Engineer: The target is the ribonuclease VapC from Cyanophyceae, and the site is a mostly helical surface with adjoining loops.

Target sequence: MTYLLDSNVCIRLINNSSRAVTTRLAAQQPEDIYVSTITQLELYYGAYRSAQHSRNLEILQRFFSQFTIISLEPETARVAGRIRAELAAIGKPIGPNDLQIAAIAVANNLILVTHNVREFNRVNGLLLEDWDQEEA

Starting nanobody: QVQLQESGGGLVQPGGSLRLSCAASGSTFDDYLVGWYRQVPGKERELVATIDSDDDAEFADSARGRFTISRGNAKNTVYLQMNNLKPEDTAVYYCWSYSYDYGPFLTWGQGTQVTVSS

In silico complex, binder last:
């Protein structure tokens, strides 16, 4: 199973705010976990807004070093265009960064790990898992 | 960089016990969460047990009541005590740690084989 972590899941890992997410991640092989450059953009933005740029940049560099980084390639852009058109046709657009993350997951057959299932479940061909769910 | 070393695996008869150890090399555990998973070849990894920094333990249903997890006195070792072992407990057992020594980072051990058979 190969997974793409969304930005909020990465934030939960960095902030140590979910035992369930951390436990699920620990059960995966490191080569099966992807983080997009879109998520890197969002988290680096947060670091540069913070009072402690240098420290937060080091934390992010260490955090990202354990995962495979994936970007929006030309063929993925075609998938993003399709998804955007499909969502526009039903009047339910998705934010531009979430669109790119969804397209990366669809084009690369990755399961998107997100707590924001309501927004992402509208995307055709996108497999989702929510790792914030507790044991039954 | 922290490395984890498992030990204590082996061959045991059904109903027997084993104590697995997970030791951090070169430092004590300064971690949020430590745990064990197991894997049978060709199958997905299965969570077994976790212990947090407050020593709060959680267990998979398959382990609850038979296994315990604890930290050693120096906090550089975590133990998995496995009692009343069954053939279905046969697997490679891996420890893992989520720590903050150098920012949030997951570390896995190399695994130790547990075989339960007559």

Analyst: Every structure and change in binding here is computed rather than measured. Numbering runs sequentially along each chain, not by an antibody scheme. Each mutant is compared with the reference, the best design so far.

Engineer: Binder Tyr32 in CDR1 rests against target Asn16. Would Y32Q be worth keeping?

Analyst: Not especially; predicted binding barely changes. Gln32 has no steady target contact, so that packing seems dispensable here. The reference stands.

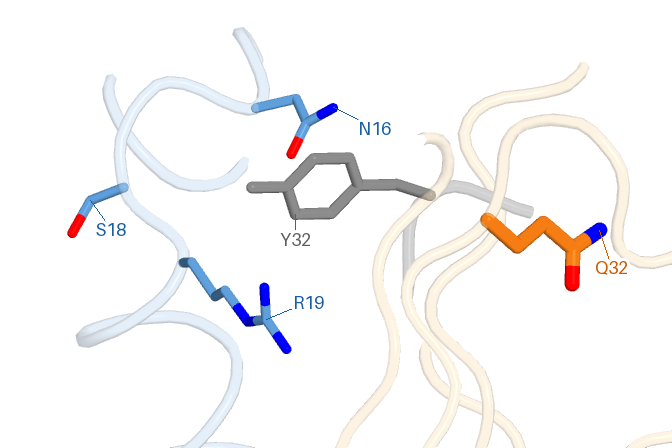
Y32Q is shown with target Asn16, Ser18 and Arg19, the old side chain gray, the new orange and the target's residues blue. Here and below, any dashes link polar atoms that lie close in one sampled model; the discussion ignores those that don't recur across predictions.

Engineer: Binder Glu58 in CDR2 packs and forms a salt bridge with target Arg19, but lies near target Glu135. Is E58K deleterious?

Analyst: No, it is predicted to be neutral, and is set aside. Lys58 meets target Arg19 and Ala136 and pairs with target Glu134, which may offset placing two positive charges together.

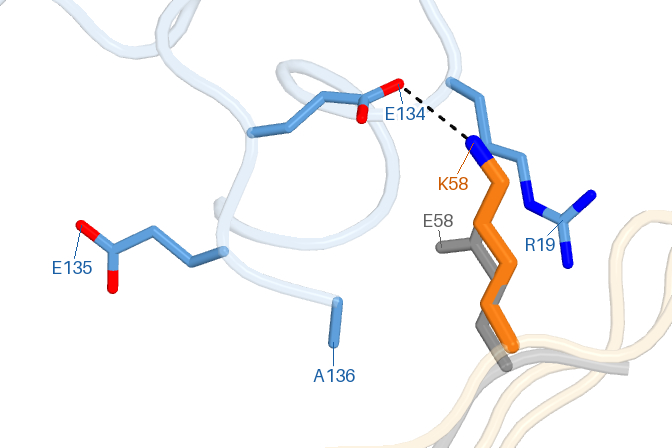
E58K is shown with target Arg19, Glu134, Glu135 and Ala136.

Engineer: Binder Tyr102 in CDR3 grazes target Arg62. Which way does affinity move with Y102S?

Analyst: Predicted affinity stays put, as does the reference. A backbone hydrogen bond to Arg62 appears but apparently adds little.

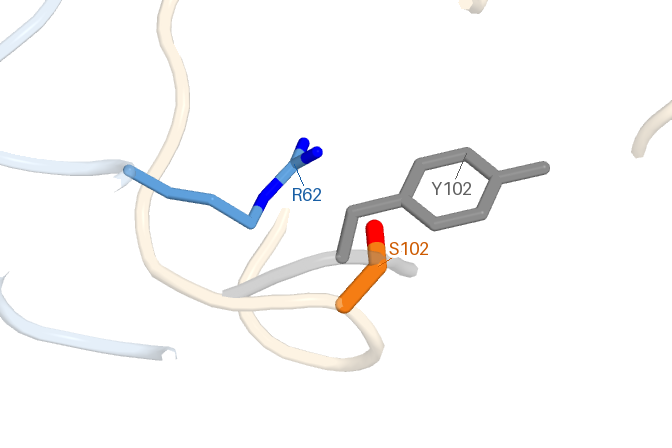
Y102S is shown with target Arg62.

Engineer: Binder Glu58 pairs with target Arg19. In CDR3, Tyr100 meets target Asn16, Pro104 target Ile14, and Leu106 target Leu25 and Ala26; Pro104 and Leu106 also make backbone hydrogen bonds to target Gln66. Are E58K, Y100R, P104Q and L106F worth adopting together?

Analyst: Yes, predicted binding improves, and this becomes the reference. Phe106 keeps the leucine's contacts and adds target Leu13, Thr22 and Phe67. Lys58 lies against target Arg19 and Ala136, Arg100 only brushes the target, and Gln104 has no steady contact. Elsewhere, binder Tyr37 gains target Ala27, while binder Phe105 loses Gln66. The new ring may fill a hydrophobic patch better, but no mutation can be credited alone.

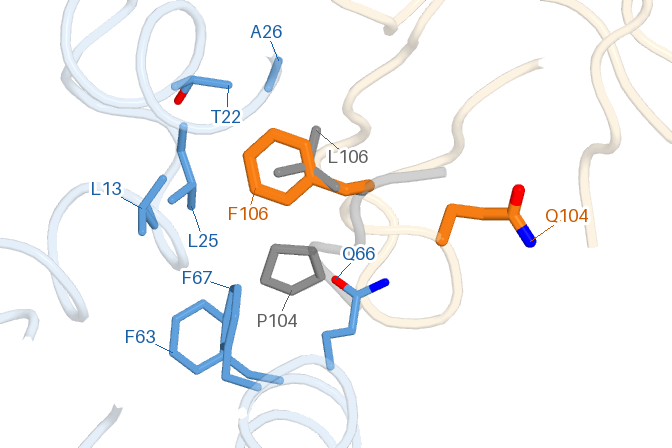
L106F and P104Q are shown with target Leu13, Thr22, Leu25, Ala26, Gln66 and Phe67.

Engineer: Binder Val34 has no steady target contact, Lys58 meets target Arg19 and Ala136, and Tyr102 and Gly103 skim target Arg62. Is combining V34S, K58Y, Y102S and G103S deleterious?

Analyst: Yes, it is predicted to be, so none is kept. Ser102 gains a backbone hydrogen bond to Arg62, but Tyr58 leaves Arg19, and binder Thr50 loses backbone hydrogen bonds with Arg19 and Ala136. Disturbing CDR2 may be the cost.

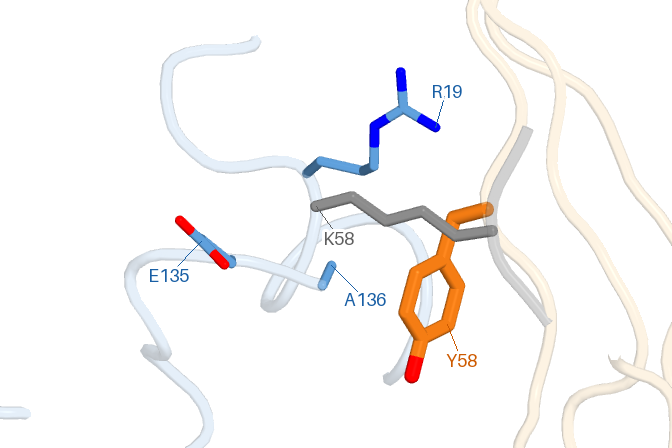
K58Y is shown with target Arg19, Glu135 and Ala136.

Engineer: Binder Phe59 in CDR2 just reaches target Ala136. Where does F59Y take affinity?

Analyst: Nowhere, by prediction, so Phe59 stays. Tyr59 has no steady contact, suggesting its hydroxyl finds no target partner.

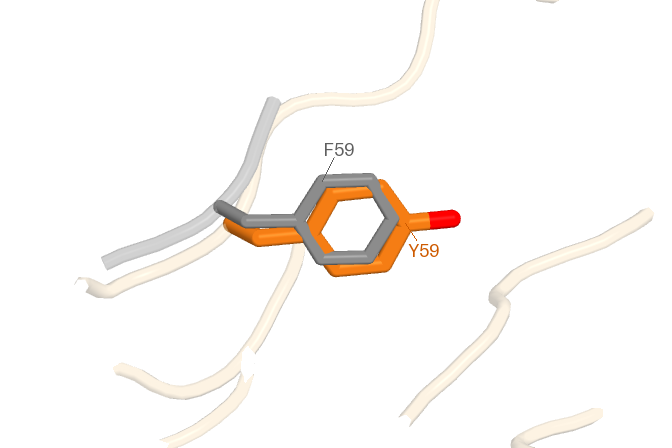
F59Y is shown, with no target residue close enough to draw.

Engineer: Binder Tyr102 still grazes target Arg62. Would Y102S alone be worth keeping in this reference?

Analyst: Yes, modelled binding improves, and it is carried forward. Ser102 also only grazes Arg62, so the contacts don't explain the gain. Its earlier neutrality suggests that the surrounding sequence matters.

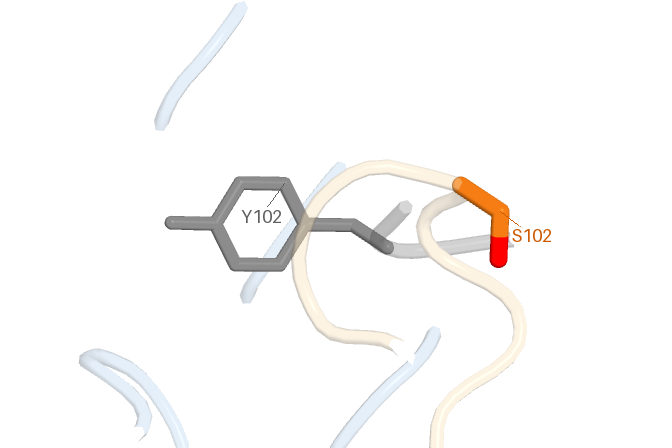
Y102S is shown with the old binder laid onto the new pose and no target residue near enough to draw.

Engineer: Binder Lys58 sits against target Arg19 and Ala136. Is K58Y harmful by itself?

Analyst: Yes, predicted binding falls sharply, so Lys58 stays. Tyr58 settles against target Glu135 and Ala136, while Arg19 loses its packing with binder Leu33 and its backbone hydrogen bond with binder Thr50. Since glutamate and lysine are both tolerated, a flexible shape probably matters more here than charge.

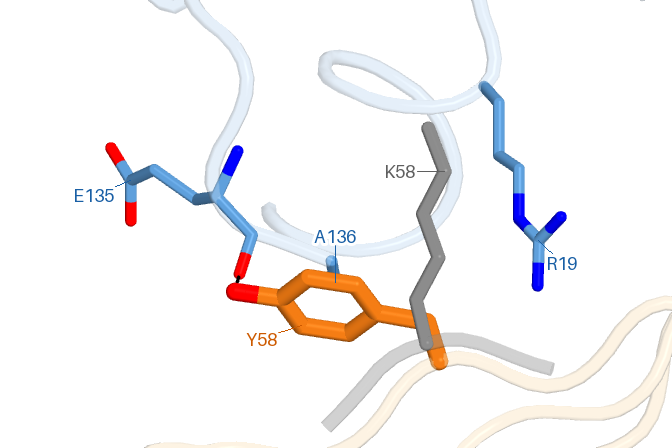
K58Y is shown beside target Arg19, Glu135 and Ala136.

Engineer: Binder Leu33 contacts target Arg19 and Thr22. Binder Tyr98 meets target Asn16 and Thr22 and hydrogen-bonds to the target's Leu13 backbone. Binder Ile51 and Ser102 brush target Arg19 and Arg62, respectively. How does affinity move with L33Y, I51L, Y98W and S102R?

Analyst: Far downward in the prediction, and the reference stands. The mutant cannot be placed reliably, so its contacts are unknown. Larger rings might crowd the area around Thr22, but no mutation is isolated.

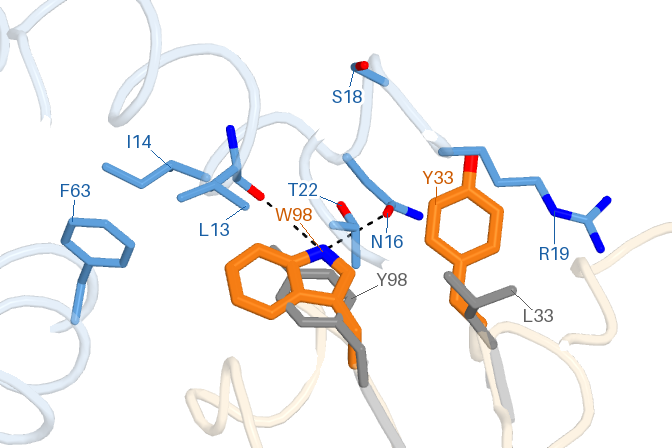
Y98W and L33Y are shown with target Leu13, Asn16, Arg19 and Thr22.

Engineer: Binder Thr50 hydrogen-bonds with target Arg19 and Ala136, and Lys58 touches both. Binder Gly103 skims target Arg62, and Phe105 lies on target Ile59, Arg62 and Phe63. Are T50V, K58H, G103P and F105M worth adopting?

Analyst: No, computed binding declines steeply, and all are dropped. His58 hydrogen-bonds to Arg19, but Val50 loses the threonine's hydrogen bonds and Met105 loses Ile59. Binder Arg45 also leaves target Gln28 and Gln29. Removing the threonine hydroxyl is one plausible cause among several.

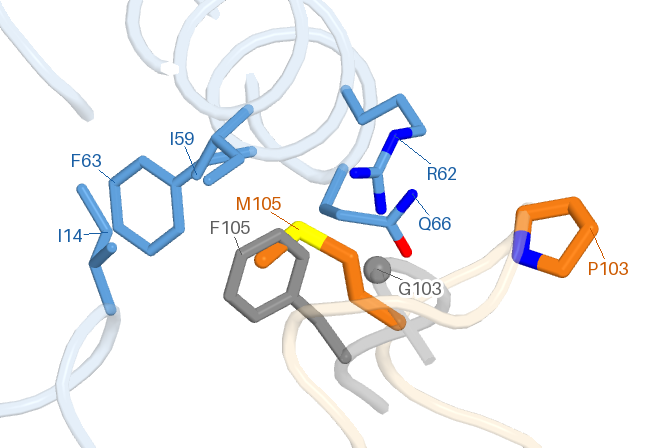
F105M and G103P are shown with target Ile59, Arg62, Phe63 and Gln66.

Engineer: Binder Ala57 in CDR2 lightly touches target Arg19. Is A57E deleterious?

Analyst: No, it is predicted to be neutral, and Ala57 remains. Glu57 forms no salt bridge, so merely placing an acid nearby seems insufficient.

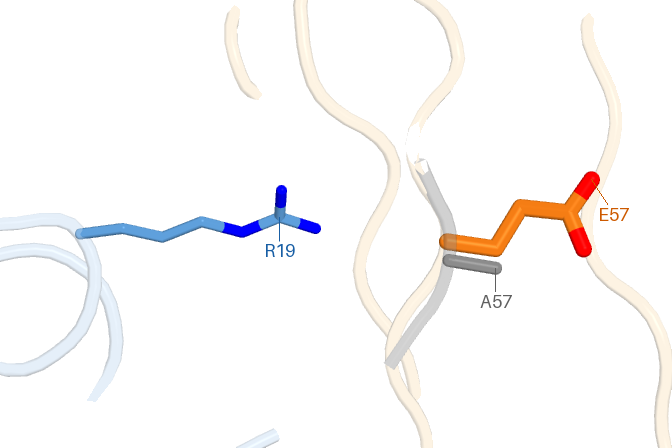
A57E is shown with target Arg19.

Engineer: Binder Asp52 in CDR2 lies against target Arg19 in a salt bridge. Which direction does affinity take with D52N?

Analyst: Sharply downward, by prediction, so Asp52 stays. Asn52 keeps the packing but loses the salt bridge. The two are similar in size, which points to charge as the cause.

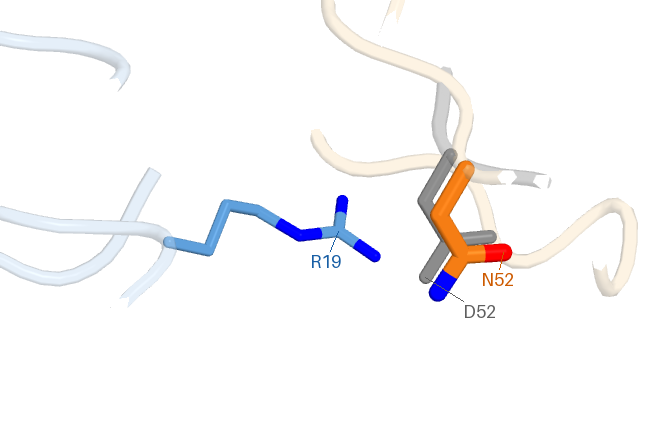
D52N is shown with target Arg19.

Engineer: Binder Gly103 hardly reaches target Arg62. Would G103L be worth keeping?

Analyst: Yes, predicted binding improves, making this the reference. Leu103 nestles against Arg55, Glu58 and Ile59 on a target helix, although binder Phe105 gives up Ile59. Leucine probably covers nonpolar surface that glycine cannot, including the stems of the charged side chains.

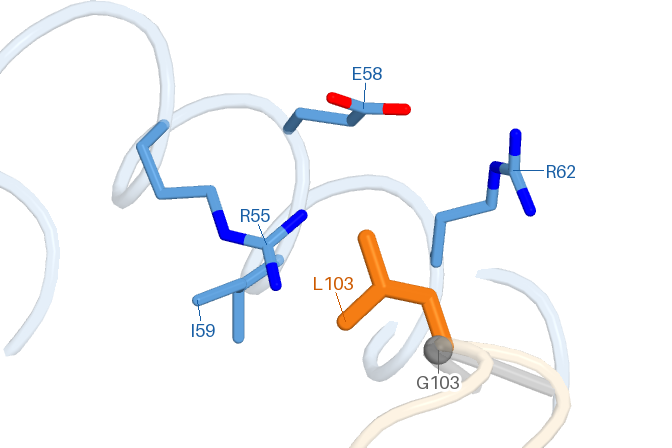
G103L is shown with target Arg55, Glu58, Ile59 and Arg62.

Engineer: With binder Leu103 against those three helix residues, is L103D harmful?

Analyst: Yes, modelled binding weakens, so Leu103 stays. Asp103 only brushes target Arg62. Binder Ser102 gains a backbone hydrogen bond there, but apparently that cannot replace the lost packing.

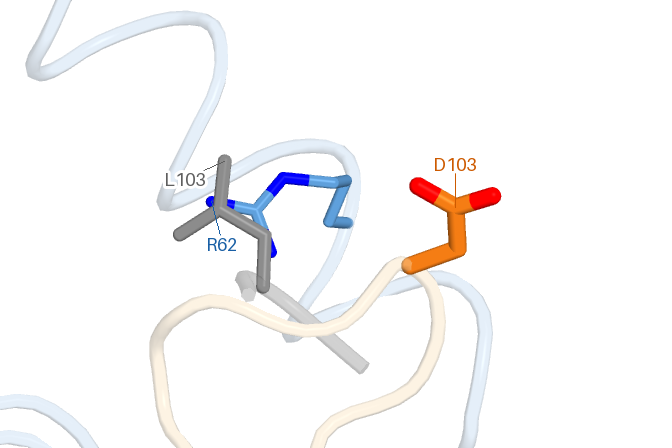
L103D is shown with target Arg62, the old binder laid onto the new pose.

Engineer: Binder Tyr32 now has no steady target contact. Where does affinity go with Y32Q?

Analyst: Downward in this prediction, so Tyr32 stays. Gln32 has no steady contact either, leaving unexplained why a previously neutral mutation now costs something.

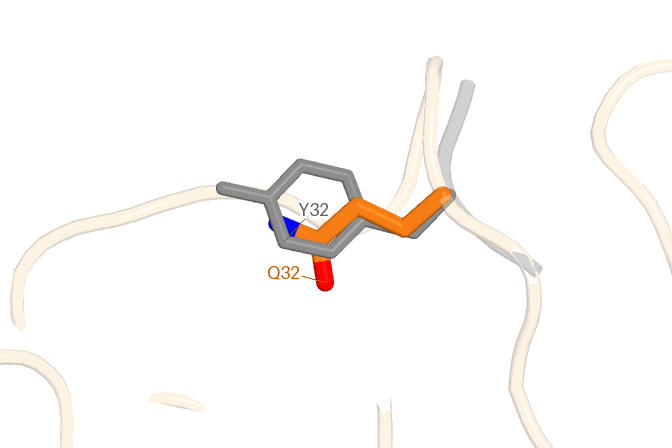
Y32Q is shown, with no target residue close enough to draw.

Engineer: Which design is best overall?

Analyst: The one carrying E58K, Y100R, Y102S, G103L, P104Q and L106F. It is predicted to bind far better than the start, with a confidently modelled interface.

Final sequence: QVQLQESGGGLVQPGGSLRLSCAASGSTFDDYLVGWYRQVPGKERELVATIDSDDDAKFADSARGRFTISRGNAKNTVYLQMNNLKPEDTAVYYCWSYSRDSLQFFTWGQGTQVTVSS

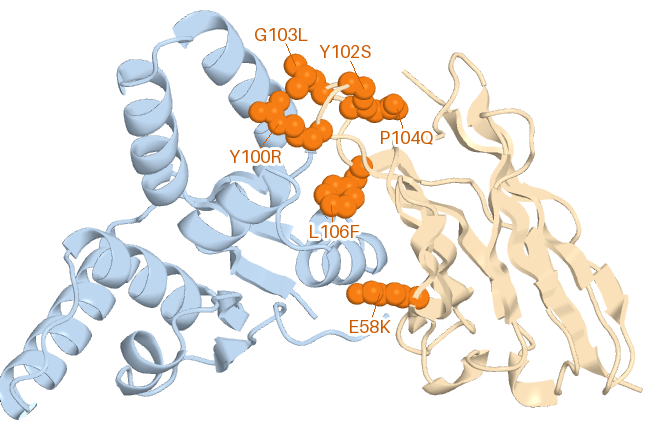
The final complex shows the target in pale blue and the binder in pale orange, with side chains that differ from the start as orange spheres.

Engineer: What does this target want from a binder?

Analyst: The predictions favor surrounding target Arg19 with a negative charge at binder position 52, supported by Thr50, Asp56 and Leu33, with a flexible side chain at 58.

They also favor nonpolar CDR3 side chains on the target's helices. Binder Leu103 has the clearest evidence, while Phe106, against target Leu13, Leu25 and Phe67, is supported only as part of a group. Binder Trp96, Tyr98 and Phe105 and framework Leu47 and Trp108 add packing, and serine suits position 102 in this setting.

They disfavor neutralizing binder Asp52, tyrosine at 58, aspartate at 103 and, in the final design, glutamine at 32. Enlarging positions 33 and 98 or removing the Thr50 hydroxyl is suspect, though only from combined mutations.